A lysine on a helix, flanked by a second lysine and by hydrophobic side chains, marked the site addressed here on a bacterial methylated-DNA--protein-cysteine methyltransferase, a DNA repair protein. The binder was a nanobody. All structures and rankings were computed, and no measurement of affinity supports them.

Target sequence: MSLVEKKINTLIGTIYIVASETGLKSVGWEKSKNLAKHTSTLKDQPKSVQELLLETEKQLNEFFSGTRKTFDLPLDPEGTLFQKKVWKQLSRIPFGTTKSYKDIATAINNAKAYRAVGSANGKNPICIIIPCHRVIAADGSIGGYSGGLHYKKKLLKMEASK

Starting nanobody: QVQLVESGGGLVQAGGSLRLSCAASRSISSILIMGWYRQAPGKQRELVADIENDGTKDYADSVKGRFTIARDNAKNTAYLQMNSLKPEDTAVYYCNALLSSGGLQTLWGQGTQVTVSS

A model of the two together, with the target as the first chain:
Amino acid sequence: MSLVEKKINTLIGTIYIVASETGLKSVGWEKSKNLAKHTSTLKDQPKSVQELLLETEKQLNEFFSGTRKTFDLPLDPEGTLFQKKVWKQLSRIPFGTTKSYKDIATAINNAKAYRAVGSANGKNPICIIIPCHRVIAADGSIGGYSGGLHYKKKLLKMEASK
Amino acid sequence: QVQLVESGGGLVQAGGSLRLSCAASRSISSILIMGWYRQAPGKQRELVADIENDGTKDYADSVKGRFTIARDNAKNTAYLQMNSLKPEDTAVYYCNALLSSGGLQTLWGQGTQVTVSS
């Protein structure tokens, strides 16, 4: 499986996206350290991967400009079965809303697992598109974010204004 | 509906101090972040400082060490202490709140003028 990373510049910062023929693998704020070596050009990759990277960039820019509220992209994140259950529930959180870790734990039929849900939320490989930034603590605190708290605050403020 | 009421702006000489207040009309336990933005004529609105429900603070680089934000959750109020004021601090200061009540909402105050003369 050939992994391809693309750096994109957006209104809120530089984002790194990673895809393969099976779908989008990651979206994050830092270059991946653990990927196989990449080619220097898109044309050296399968056409399906080239098209996915370009479409992902298009949808992210539309999201940041406010013309898109949901994503339509094939996702293929790596993780445990438990992590994937959590990430699927995150994907159901509507634009402009929030859920608590306890809400997510209840949604996966394991209401006592909210600490493990927090860990899985923090390990989300496909930021923004799987909206881990929409999960906050039950006491109303913003909580942590893997790319840095200022990105979480920017995303929440952007969604509140739209 | 939560409403934001600002006070404390005015005219001050360089090196002086002002304290801005922003009171929310309801319990701020539903308010995730309170803070201030400012907008000078012909410029974009910029973040000055904000403070989360748990007391976590963030400041623009241009005001670090001079401005202090605080939040009194019992009084539904945030405060911005502005010391060592400079002419470039002249702007309309807008209180802002991010809240989650049936959905994410952002609220803005009407703004209060701060003018720093040399």

Numbering runs sequentially along each chain, not by an antibody scheme. In the starting model, that central lysine, K153, and its neighbor K157 faced the nanobody's CDR2 and framework. CDR1 lay against the target loop bearing I136 and I142, while CDR3 reached G96, T98, L156 and A160. Each step modified the template, meaning the best design so far, and was compared with it.

## Step 1: L104→G

L104→G in CDR3 ranked far worse, and no reliable pose emerged. The leucine had packed against target G96, T98, L156 and A160 while its backbone hydrogen-bonded to G96. Glycine removes that side chain and loosens the backbone, probably depriving the loop of an anchor.

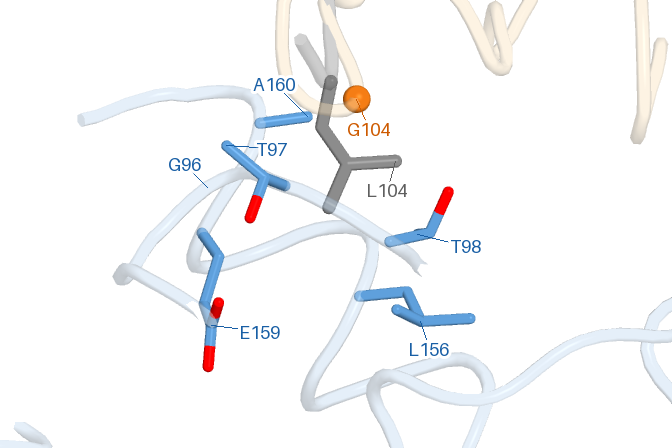
L104→G laid onto the template's pose near target G96, T98, L156 and A160, with the old side chain gray, the new orange and target residues blue. Only one of the repeated predictions is pictured each time, with dashes for its possible hydrogen bonds; the text goes by what most predictions agree on, which may be fewer bonds.

## Step 2: G103→I

G103→I in CDR3 ranked far better and became the template. Isoleucine, like glycine, only grazed target G96 and T97. Elsewhere, nanobody G102 gained a backbone hydrogen bond with target T98, and nanobody E52 packed against K153. The branched residue may have stiffened CDR3 in a useful shape.

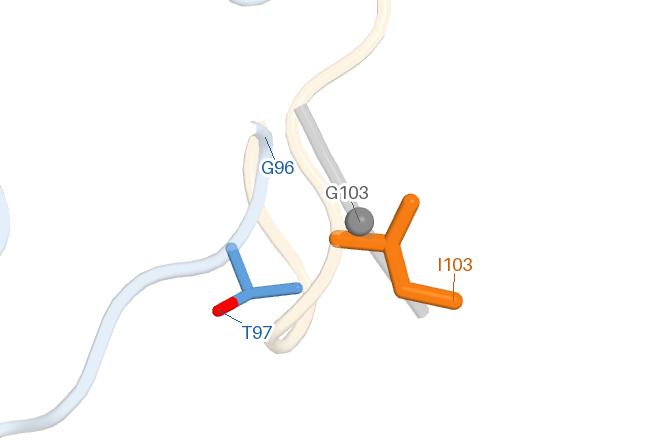
G103→I beside target G96 and T97.

## Step 3: S100→R

S100→R in CDR3 ranked worse. Serine had hydrogen-bonded to target T98, whereas arginine packed against T98 and I136 and reached the A138 backbone. Nanobody G102 lost its backbone bond to T98, suggesting that the longer side chain disturbed the loop's fit.

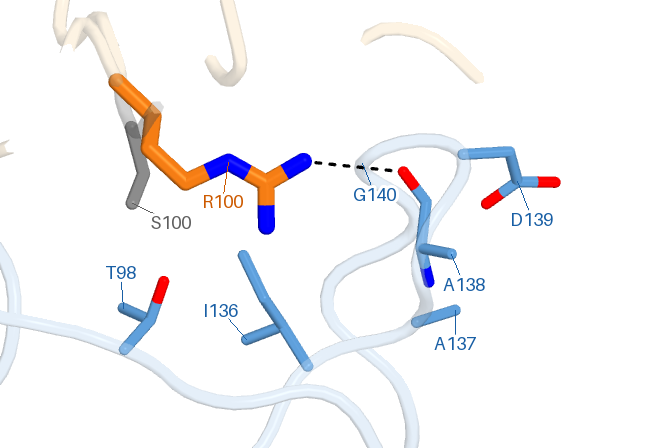
S100→R near target T98, I136 and A138.

## Step 4: E52→D/D58→F

The CDR2 pair E52→D/D58→F ranked worse. Both original residues had formed salt bridges with target K153, and E52 had also packed against it and I142. The shorter aspartate hardly reached them, and phenylalanine made no lasting contact. Either substitution could have caused the decline.

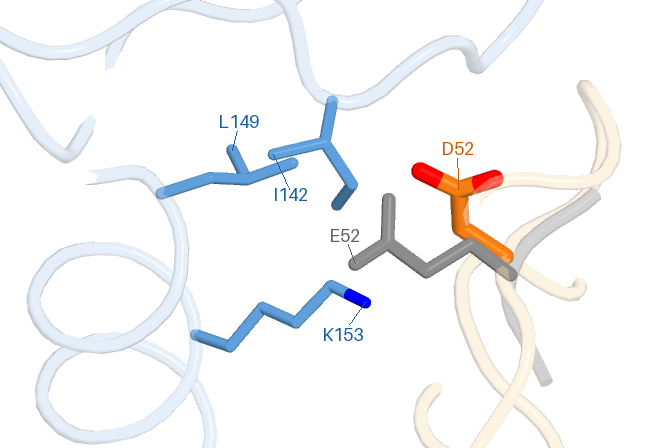
E52→D near target I142, L149 and K153.

## Step 5: L32→F

With L32→F in CDR1, the design ranked far worse. Leucine had rested on target I136 and G140; phenylalanine rested on G140 and I142. Nanobody D58 also lost its salt bridge to K153, so the ring may have shifted the wider interface.

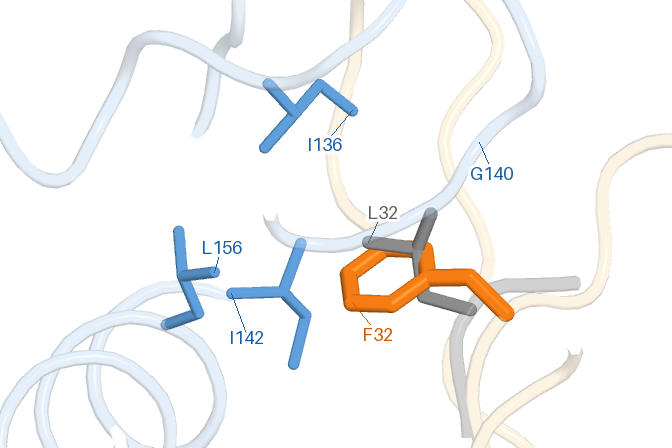
L32→F among target I136, G140, I142 and L156.

## Step 6: I33→W

I33→W in CDR1 ranked far worse. Tryptophan kept isoleucine's packing against target I142 and K153 and added L156. However, nanobody L32 left I136, and D58 lost its salt bridge to K153. The extra bulk seemed to cost neighboring contacts more than it contributed.

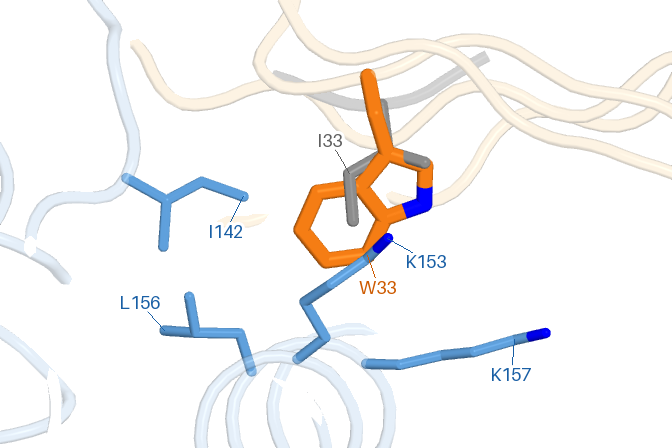
I33→W near target I142, K153 and L156.

## Step 7: D50→T

D50→T in CDR2 ranked worse. Aspartate had paired with both target K153 and K157, while neutral threonine merely brushed K157. The D58 salt bridge vanished too, though nanobody S100 gained packing on T98. The lysines appeared to need a negative charge here.

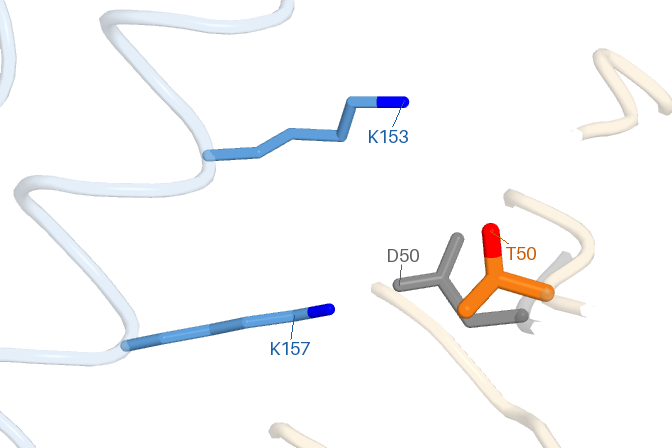
D50→T facing target K153 and K157.

## Step 8: S100→Y

S100→Y ranked far worse. Tyrosine packed against target T97 and T98 and hydrogen-bonded to the T98 backbone, while nanobody L104 and T106 gained bonds to target S161. But nanobody E52 parted from K153, and G102 lost its bond to T98. As with arginine, a large residue apparently displaced CDR3.

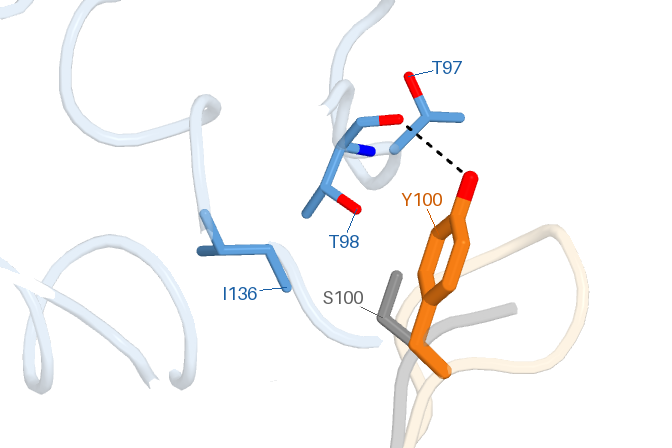
S100→Y near target T97, T98 and I136.

## Step 9: G102→T

G102→T in CDR3 ranked far worse, although the backbone hydrogen bond with target T98 survived. The contacts did not explain this result. Glycine may allow a loop shape that a side chain makes less comfortable.

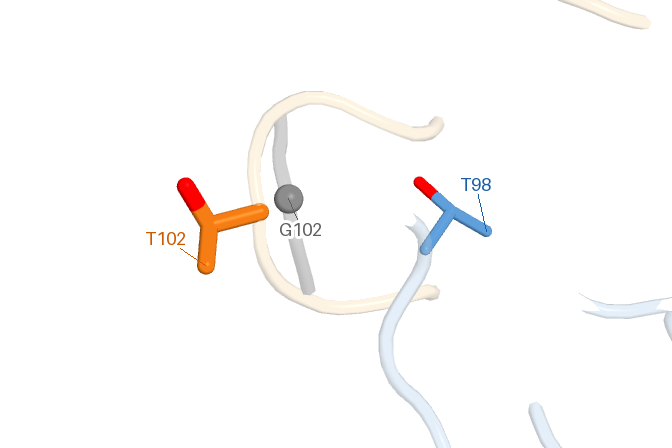
G102→T beside target T98.

## Step 10: D58→N

The substitution D58→N in CDR2 ranked far worse. The salt bridge with target K153 dwindled to a faint touch. Because asparagine is nearly aspartate's size but neutral, the comparison pointed to charge as the useful property.

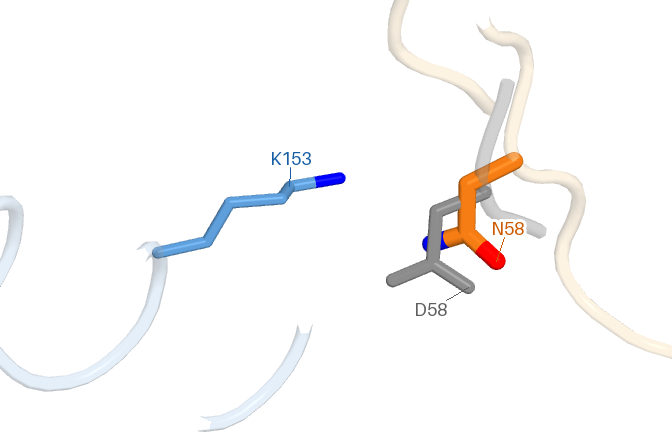
D58→N facing target K153.

## Step 11: I103→A/L104→Q

I103→A/L104→Q ranked far worse and yielded no dependable pose. The template's I103 had hardly touched the target, while L104 had sat among target G96, T98, L156 and A160. Polar glutamine seemed ill suited to that patch, but alanine may also have undone the gain from step 2.

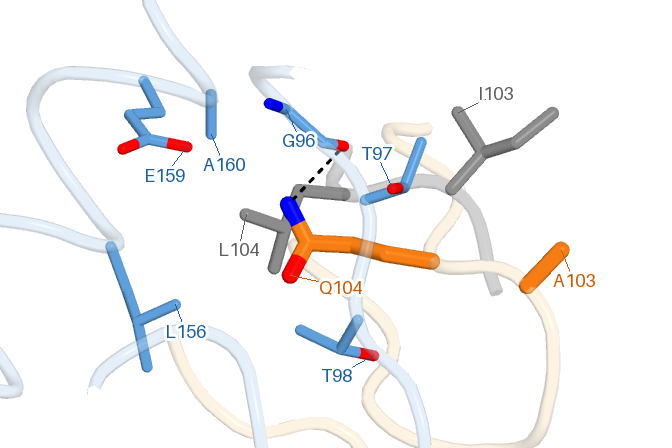
I103→A/L104→Q near target G96, T97, T98, L156 and A160.

## Step 12: E52→L

E52→L ranked better and was carried forward. Leucine gave up the salt bridge to target K153 but still packed against it and I142, plausibly suiting the isoleucine and the lysine's hydrocarbon stem. Nanobody N53 lost its bond to the D139 backbone and packed on S141, while nanobody L32 and I33 lost packing on I136 and I142, respectively.

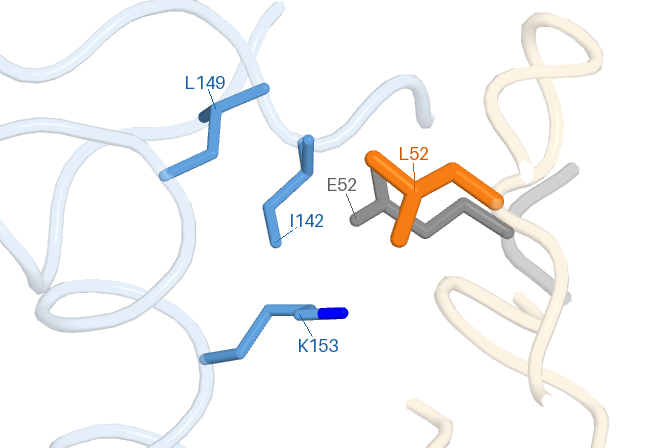
E52→L near target I142, L149 and K153.

## Step 13: L52→I/G102→Y

Together, L52→I/G102→Y ranked worse. Isoleucine retained the packing on target I142 and K153, and tyrosine the backbone bond to T98. Nanobody L32 and I33 gained packing on I142 and K157, respectively, but N53 left S141 and S100 lost its hydrogen bond to T98. Replacing glycine may again have hurt, though neither substitution was isolated.

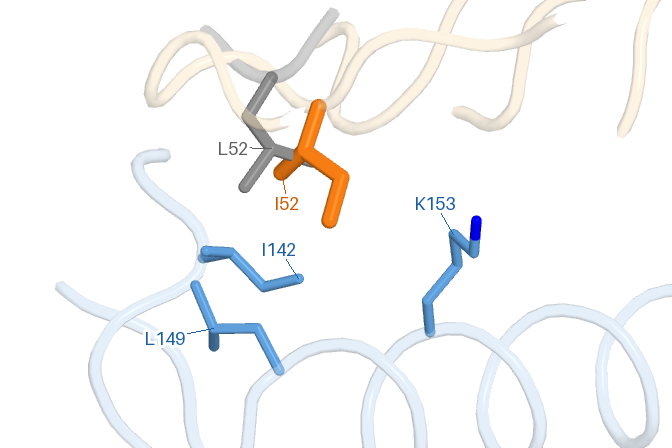
L52→I near target I142, L149 and K153.

## Step 14: S29→D

S29→D in CDR1 ranked about the same, so the template stayed. Neither serine nor aspartate made steady contact with the target, which probably left the added charge with little to do.

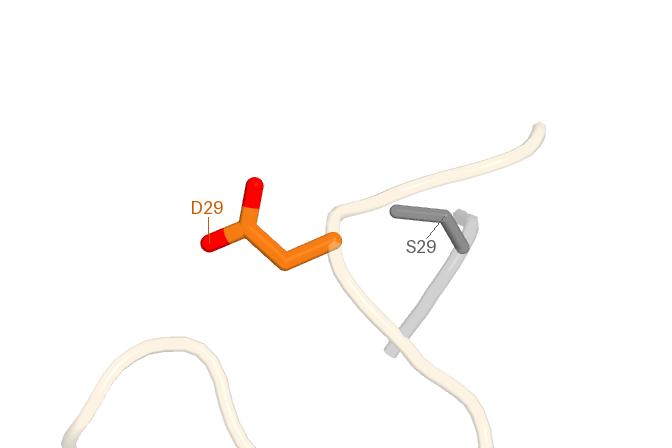
S29→D, with no target residue close enough to draw.

## Step 15: N53→K/T106→S

N53→K/T106→S ranked better and became the template. In CDR2, asparagine had hydrogen-bonded to the target G140 backbone and packed on S141; lysine bonded to the D139 backbone instead. In CDR3, threonine had skimmed target K157, A160 and S161, and serine skimmed only A160. Nanobody L32 regained I136. Lysine may suit the acidic surroundings of D139, but the credit could not be divided.

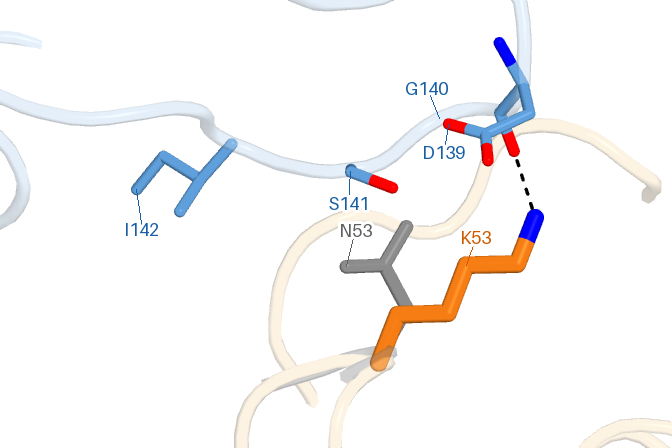
N53→K beside target D139, G140 and S141.

## Step 16: L32→F

On the updated template, L32→F ranked worse. Phenylalanine kept target I136 and reached I142 and L156 but left G140, while nanobody I33 gained packing on K157. The contacts offered no clear cause, yet leucine had been preferred in both backgrounds, hinting at a better fit in shape.

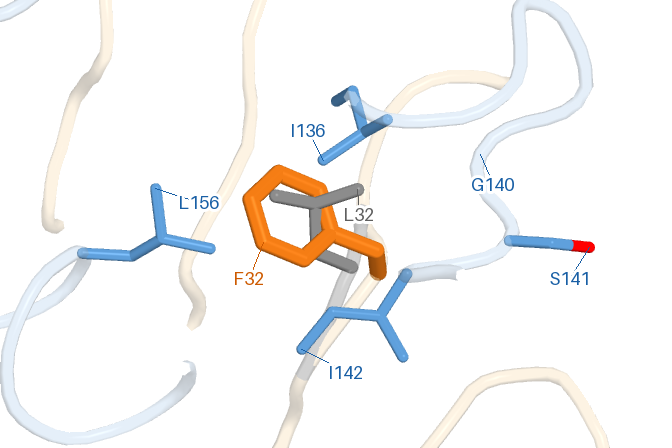
L32→F among target I136, G140, I142 and L156.

## Step 17: L98→R

L98→R in CDR3 ranked far worse. Leucine had packed against target L156; arginine lay against K157, which lost its hydrogen bond to nanobody framework residue Y37. The substitution likely traded a hydrophobic contact for repulsion between positive charges.

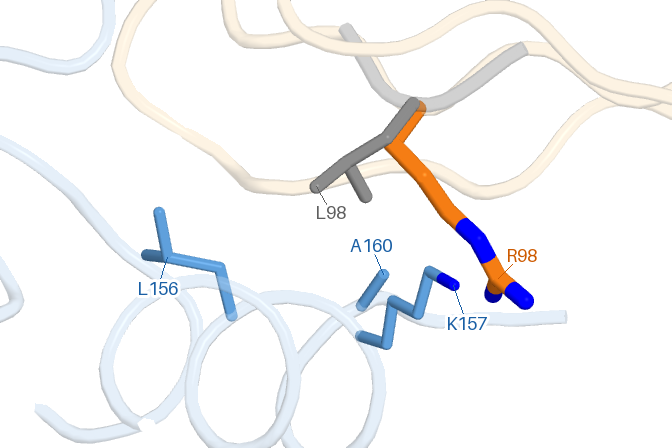
L98→R near target L156, K157 and A160.

## The resulting design

The best design carried E52→L/N53→K/G103→I/T106→S. It ranked far better than the start, and its interface was predicted with confidence.

Final nanobody: QVQLVESGGGLVQAGGSLRLSCAASRSISSILIMGWYRQAPGKQRELVADILKDGTKDYADSVKGRFTIARDNAKNTAYLQMNSLKPEDTAVYYCNALLSSGILQSLWGQGTQVTVSS

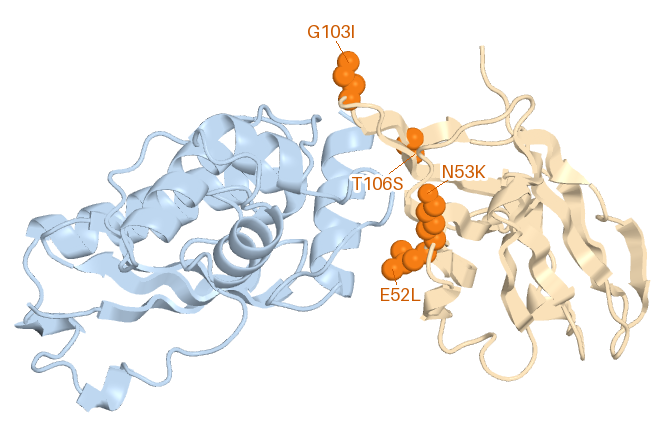
The final complex, with the target pale blue, the nanobody pale orange and side chains differing from the start as orange spheres.

## What this target wants

Around target K153 and K157, the predictions favor negative charges at nanobody positions 50 and 58, with Y37 hydrogen-bonding to K157. Not every neighbor needs to be acidic: position 52 did better as leucine, packed against I142 and K153.

Elsewhere they favor medium-sized aliphatic side chains: nanobody L32 against target I136 and G140, I33 against I142 and K153, L98 against L156, and L104 among G96, T98, L156 and A160. Along target T98, they favor the small nanobody residues S100 and G102, followed by I103, which probably shapes the loop. K53, bonded to the target D139 backbone, and S106 were supported only as a pair.

The predictions argue against aromatic bulk at nanobody positions 32 and 33, large residues at 100, replacing G102 or L104, neutralizing either aspartate, and placing a positive charge at 98. Added contacts often came with a worse rank when established ones were lost.